# Nanobody variants against a TusA family sulfurtransferase

A protein surface that mixes acidic, basic and nonpolar side chains poses a chemical problem: a binder must cover the greasy parts without stranding charges away from water. The target here, a TusA family sulfurtransferase from Gammaproteobacteria, offered such a surface across a helix and neighbouring strands.

Target sequence: MPEPKQEVPLLDLSGLNCPLPVLKTKAALARMRPGDRLQVLVTHPDSVREFEVLCRGGEVEMLDFEHSDQGYSYLLRKRK

Starting nanobody: EVQLQASGGGLVQAGGSLRLSCAASRSIASFLAMGWYRQAPGKQRELVASIKGSGKTKYPDSVKGRFAISRDNAENTVYLQMNSLKPEDTAVYYCNTATLGGEEFWGQGTQVTVSS

Predicted structure:
Amino acid sequence: MPEPKQEVPLLDLSGLNCPLPVLKTKAALARMRPGDRLQVLVTHPDSVREFEVLCRGGEVEMLDFEHSDQGYSYLLRKRK
Amino acid sequence: EVQLQASGGGLVQAGGSLRLSCAASRSIASFLAMGWYRQAPGKQRELVASIKGSGKTKYPDSVKGRFAISRDNAENTVYLQMNSLKPEDTAVYYCNTATLGGEEFWGQGTQVTVSS
């Protein structure tokens, strides 16, 4: 039987306008432990700059980023 | 808006090792990838190593198995460990990064010279 997979939680914030995606992402990260990962989906293009700023402080790491026809996907890790 | 400072180059005999460092003026946690490139006189600049925040790395075949890139987000620094150096590794080595929006930043080069 397969082991339970440790899936990265998904926070789907499609359709929300900035700054709501970053604010909701910060709230989710505050409830997580250092080292935990979070996948965030956002459709608003201004989120690219907002998520860059979120990670600039060094408490959140940008592990991966994808832009597709479905929007923007950010893979984040909480450092602290 | 980030300054990158490359260091660690020098003269080394073939078979030797060097470790290059690239210190960033601010947190590198927001950059998707950090990279090292090199350019020998009369040649095109080529990618030597890259690393994503996830830890995923890329190397061309010419250095695979000999070079290792790592990043230390706490120190805002990226390293290139170069082992088993060959005269053909002689070049100026540059570090770089880009924002998610594609704006590129380049460090000043550091000379690596490998003598036989």

All structures and effects on binding came from computational prediction, not laboratory measurement. Residues are numbered sequentially along each chain, without an antibody numbering scheme. Substitutions were all in the binder, whose starting form had no reliable modelled pose.

## 1. Ala29→Gly

Ala29, in CDR1, had no contacts that could be assigned. Swapping in glycine left a predicted binder about as good as the start, which was retained. Gly29 did form a backbone-to-backbone hydrogen bond with target Met62, an interaction that needs no side chain.

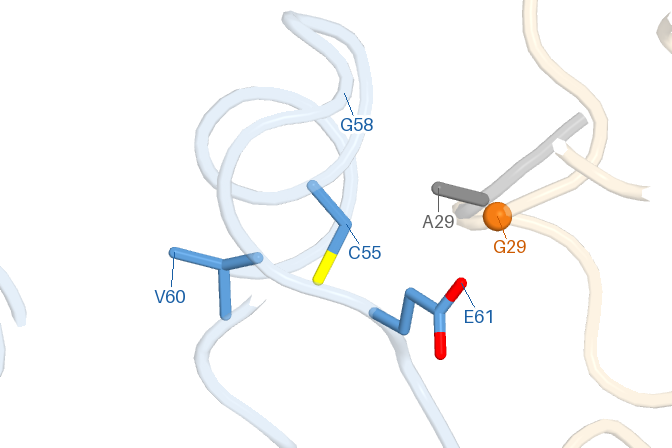
Ala29→Gly near target Cys55, Gly58, Val60 and Glu61, with the old side chain gray, the new residue orange and the target's residues blue. Here and below, any dashes link polar atoms that lie close in one sampled model; a bond that most other predictions lack is treated as absent in the text.

## 2. Leu32→Tyr, Gly53→Tyr, Ser54→Thr, Leu100→Tyr

These positions spanned all three CDRs, and none had known contacts. The predicted consequence for complex formation was a loss. The variant found no dependable pose; three new aromatic rings may have been hard to accommodate, but no single substitution could be blamed.

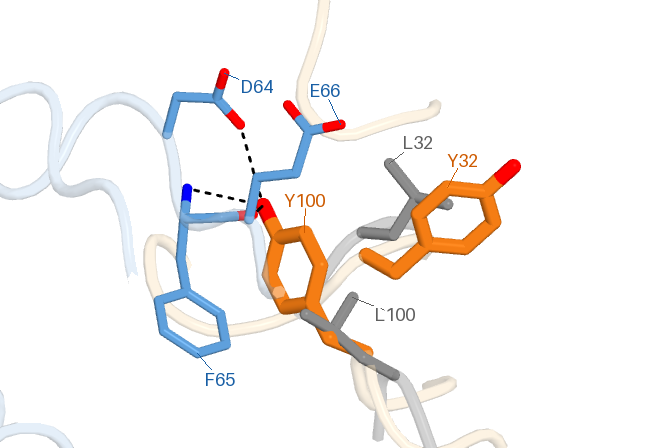
Leu100→Tyr and Leu32→Tyr near target Asp64, Phe65 and Glu66, with the old binder laid onto the new pose.

## 3. Gly53→Thr

Gly53, in CDR2, had no established partner. Judged against the starting design, the threonine variant's modelled hold was looser. Its placement remained uncertain. A β-branched residue may have restricted a loop that relied on glycine's freedom.

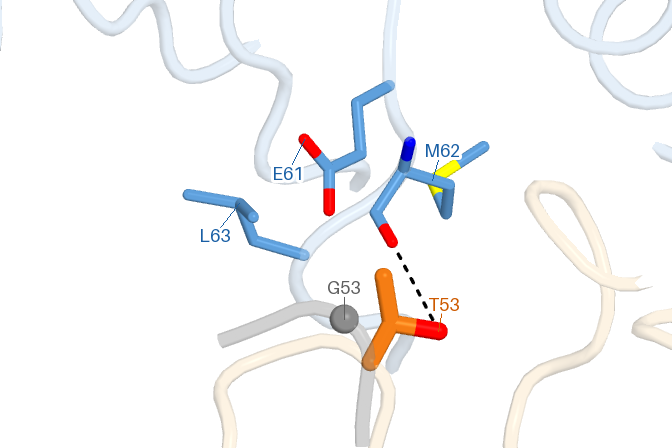
Gly53→Thr near target Glu61, Met62 and Leu63.

## 4. Ala29→Ser, Lys52→Arg, Leu100→Tyr, Glu104→Asp

None of these residues had a defined contact. The variant's predicted engagement with the target faded. Although the charges were conserved, there was no trustworthy pose to explain the result, and the starting design stayed.

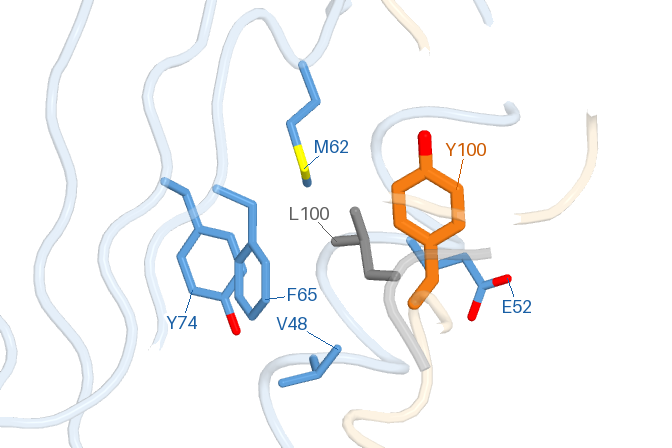
Leu100→Tyr near target Val48, Glu52, Met62, Phe65 and Tyr74.

## 5. Gly101→Arg

Gly101, in CDR3, offered no side chain and had no assignable contacts. The predicted effect of arginine was stronger binding, and this became the best design so far. Arg101 made a salt bridge and a backbone hydrogen bond with Glu52 on the target helix. Pairing with that carboxylate probably helped fix the binder's orientation.

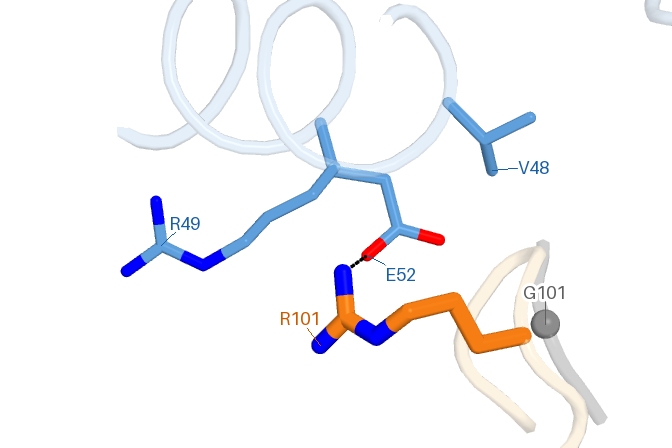
Gly101→Arg near target Val48, Arg49 and Glu52.

## 6. Leu32→Ala

Leu32, in CDR1, rested against target Asp64. With alanine, the modelled association improved greatly, and the substitution was carried forward.

Ala32 still touched Asp64, and contacts appeared elsewhere. Binder Lys52 settled against Asp64, binder Gly53 formed a backbone-to-backbone hydrogen bond with target Leu63, and binder Leu100 reached target Tyr74. Leucine had probably acted as a spacer, and trimming it let all three loops sit closer.

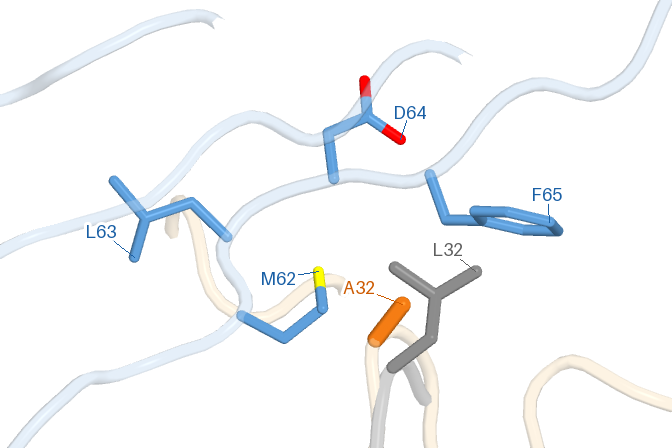
Leu32→Ala near target Met62, Leu63, Asp64 and Phe65.

## 7. Ser27→Asn

Ser27, in CDR1, only grazed target Arg56, Gly57 and Gly58. Swapping in asparagine gave a much weaker predicted binder, which was dropped. The pose became unreliable. Serine's faint contacts did not explain so large an effect, though the loop's conformation may have been sensitive here.

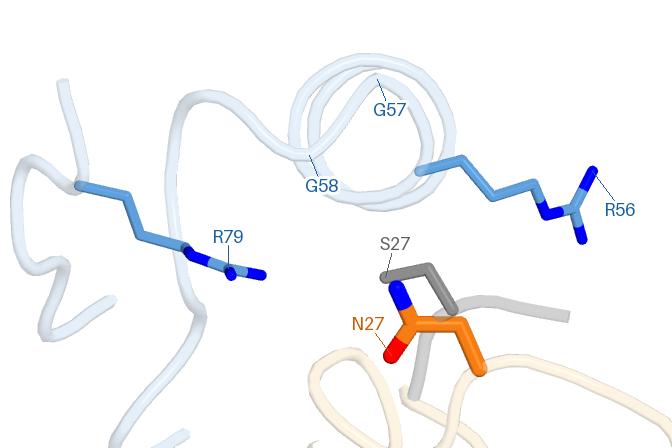
Ser27→Asn near target Arg56, Gly57, Gly58 and Arg79.

## 8. Lys52→Arg, Leu100→Phe, Arg101→Ser, Glu104→Asp

Binder Lys52 formed a salt bridge with target Asp64. Leu100 nestled among target Val48, Glu52, Met62, Phe65 and Tyr74, with a backbone hydrogen bond to Glu52. Arg101 now lay against target Val48, while Glu104 had no consistent partner.

The computed consequence was a large loss in complex formation, and no credible pose survived. Altering an ion pair and the main nonpolar contact together may have been too disruptive, but their shares could not be separated.

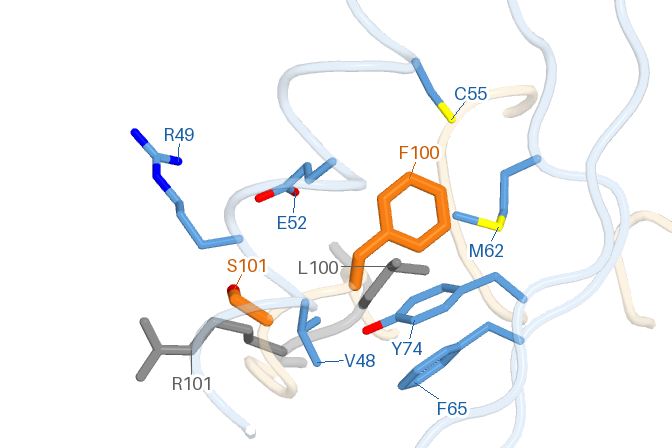
Leu100→Phe and Arg101→Ser near target Val48, Glu52, Met62, Phe65 and Tyr74.

## 9. Ser27→Thr, Ala29→Arg, Phe31→Met, Leu100→Asn

Ser27 brushed target residues 56–58, and Phe31 brushed target Met62. Ala29 lay against target Gly58 and Glu61 and bonded backbone to backbone with Met62, while Leu100 filled its largely nonpolar patch.

Against the best design so far, the predicted hold was far looser, with no settled pose. A polar amide in place of leucine was a plausible cause, as was arginine's bulk at position 29.

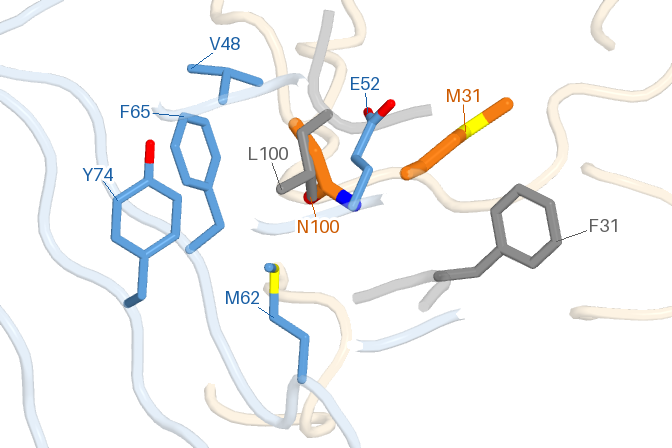
Leu100→Asn and Phe31→Met near target Val48, Glu52, Met62, Phe65 and Tyr74.

## 10. Arg26→Pro, Ser27→Ile, Leu100→Phe, Arg101→Val

Arg26 sat near the like-charged target Arg56, which Ser27 skimmed. Leu100 and Arg101 both touched target Val48, the leucine as part of its wider patch. Predicted engagement fell sharply, and the binder could no longer be placed reliably. Any relief of charge repulsion was apparently outweighed by the reshaping of two loops.

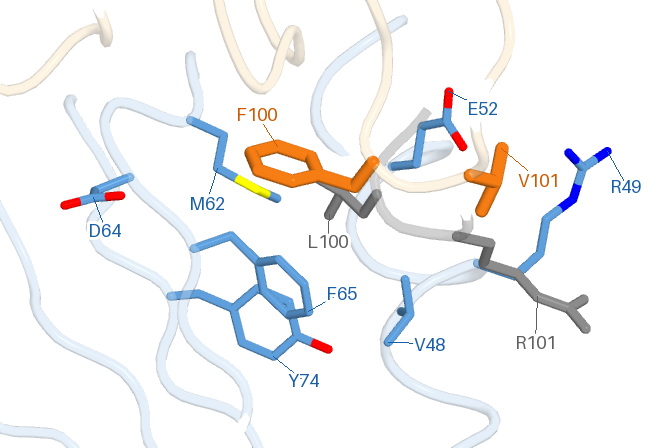
Leu100→Phe and Arg101→Val near target Val48, Glu52, Met62, Phe65 and Tyr74.

## 11. Ser27→Asn, Ile28→Leu, Ala32→Pro, Ala33→Thr

In CDR1, Ser27 lightly touched target residues 56–58 and Ala32 met target Asp64; Ile28 and Ala33 had no lasting contacts. The computed effect was stronger binding, making this the best design so far.

Asn27 hydrogen-bonded to the backbone of target Arg56, and Pro32 covered target Met62, Asp64 and Phe65. Leu28 and Thr33 made no steady contact. Binder Arg101 left target Val48 and regained its salt bridge with target Glu52. Because Asn27 alone had fared badly, its fit probably depended on the changed loop around it. No one substitution could be credited.

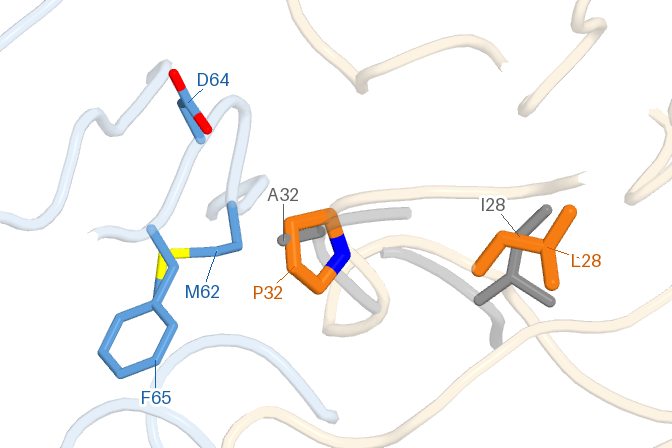
Ala32→Pro and Ile28→Leu near target Met62, Asp64 and Phe65.

## 12. Asn27→Leu, Gly53→Gln, Leu100→Asn, Arg101→Lys

Asn27 and Gly53 bonded to the target backbone at Arg56 and Leu63, respectively. Leu100 occupied its patch, and Arg101 paired with target Glu52, close to target Arg49 and Arg56.

With these substitutions, the modelled association deteriorated severely and no firm pose remained. Leucine could not supply the side-chain hydrogen bond at 27, and asparagine was poorly suited to the nonpolar surface at 100; either may have contributed.

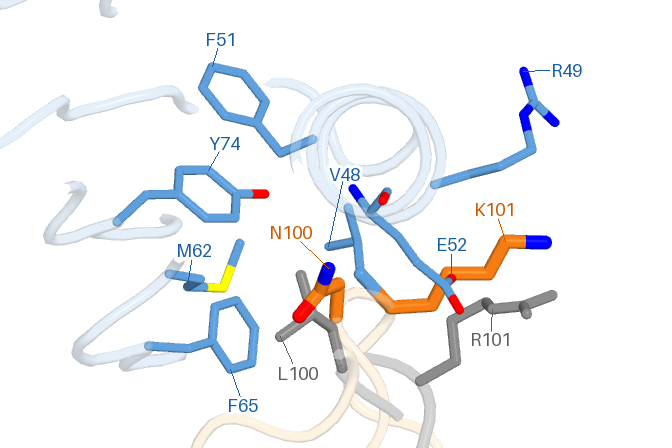
Leu100→Asn and Arg101→Lys near target Val48, Glu52, Met62, Phe65 and Tyr74.

## 13. Ala29→Phe

Ala29 touched target Gly58 and Glu61 and shared a backbone hydrogen bond with target Met62. Swapping in phenylalanine left a weaker predicted binder, which was not kept. Phe29 preserved those contacts and reached target Arg79, while binder Ser30 met target Glu52. The added contacts did not explain the decline, though a large ring may have been ill suited to these polar surroundings.

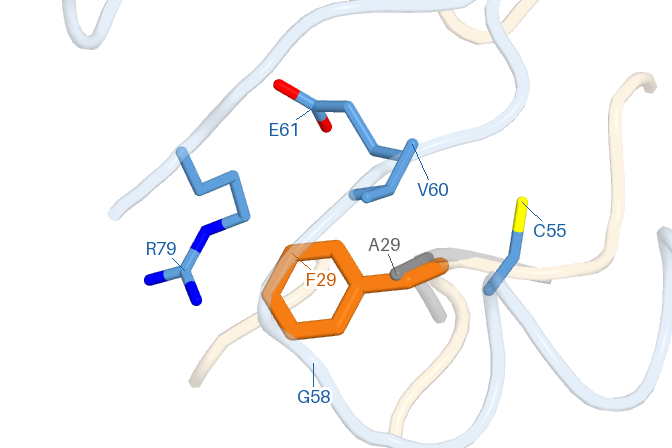
Ala29→Phe near target Cys55, Gly58, Val60, Glu61 and Arg79.

## 14. Thr99→Arg

Thr99, in CDR3, lay against target Glu52. The predicted consequence of arginine was a loss of binding. Arg99 touched Glu52 without forming a salt bridge, and binder Arg101 gained contact with target Val48. The long side chain may have disturbed the loop while adding unpaired charge beside a helix already carrying arginines.

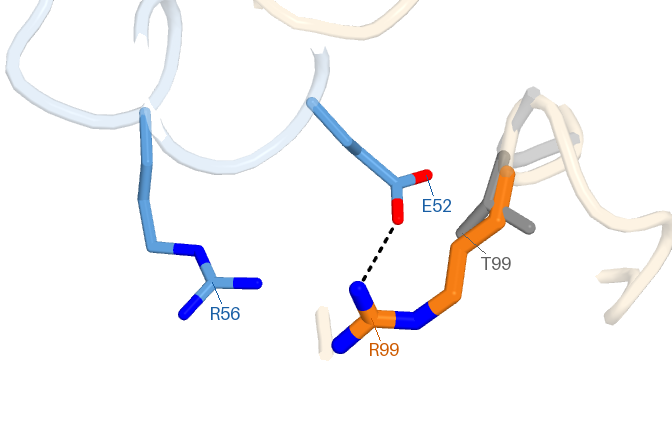
Thr99→Arg near target Glu52 and Arg56.

## 15. Thr99→Pro

The same threonine, still against target Glu52, was next replaced by proline. Judged against the best design so far, the modelled hold was looser. Pro99 scarcely reached Glu52, and binder Arg101 traded its salt bridge for contact with target Val48. Both replacements suggested that threonine helped position CDR3, so it stayed.

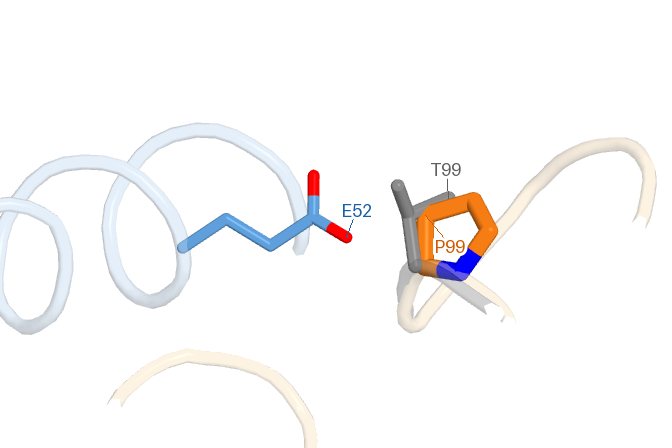
Thr99→Pro beside target Glu52.

## 16. Pro32→Val

Pro32 covered target Met62, Asp64 and Phe65. Predicted engagement remained about steady with valine, and proline was retained. Val32 kept Met62 and Asp64 but lost Phe65, suggesting that compact size mattered more than the ring.

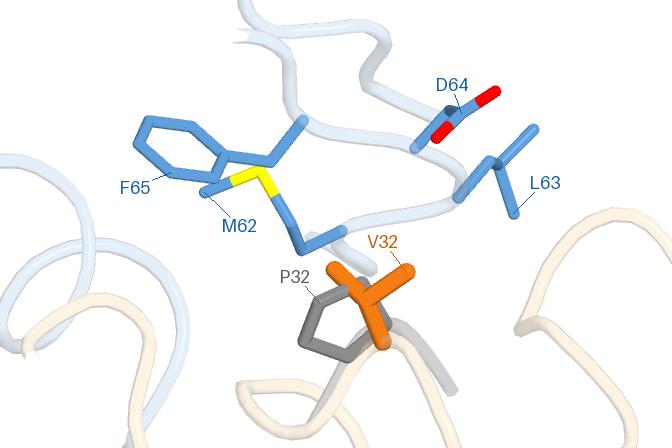
Pro32→Val near target Met62, Leu63, Asp64 and Phe65.

## The final design

The best design overall was variant 11, carrying Ser27→Asn, Ile28→Leu, Leu32→Pro, Ala33→Thr and Gly101→Arg. It had a confidently modelled interface and was predicted to bind far better than the start.

Final nanobody: EVQLQASGGGLVQAGGSLRLSCAASRNLASFPTMGWYRQAPGKQRELVASIKGSGKTKYPDSVKGRFAISRDNAENTVYLQMNSLKPEDTAVYYCNTATLRGEEFWGQGTQVTVSS

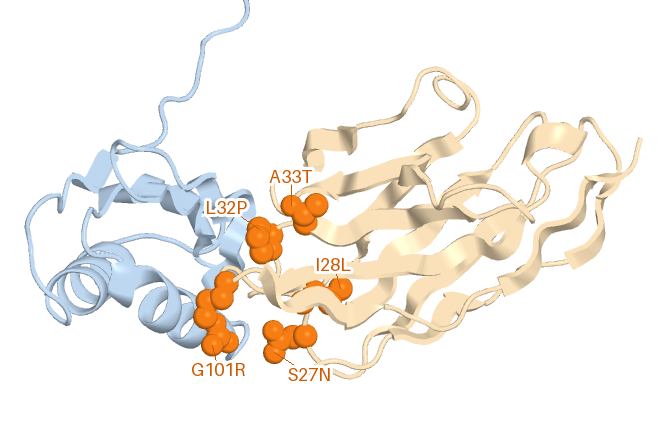
The whole final complex, with the target pale blue, the binder pale orange and side chains that differ from the start as orange spheres.

## What this target wants from a binder

The predictions favored leucine at binder position 100, set among target Val48, Met62, Phe65 and Tyr74, and flanked by Thr99 and Arg101 engaging target Glu52. Every variant replacing Leu100 fared worse, although each included other substitutions.

Along the target strand, they favored small residues that allowed close approach: alanine at 29, glycine at 53, and a compact alanine, proline or valine at 32. Binder Ala29, Gly53 and Ser54 bonded to the backbone of target Met62 and Leu63. Binder Lys52 paired with target Asp64, and framework Asn73 hydrogen-bonded to target Glu61. Asn27 was favored only alongside the other CDR1 substitutions.

The models argued against bulk at 29, 32 and 53, against arginine or proline at 99, and against altering several interface anchors at once.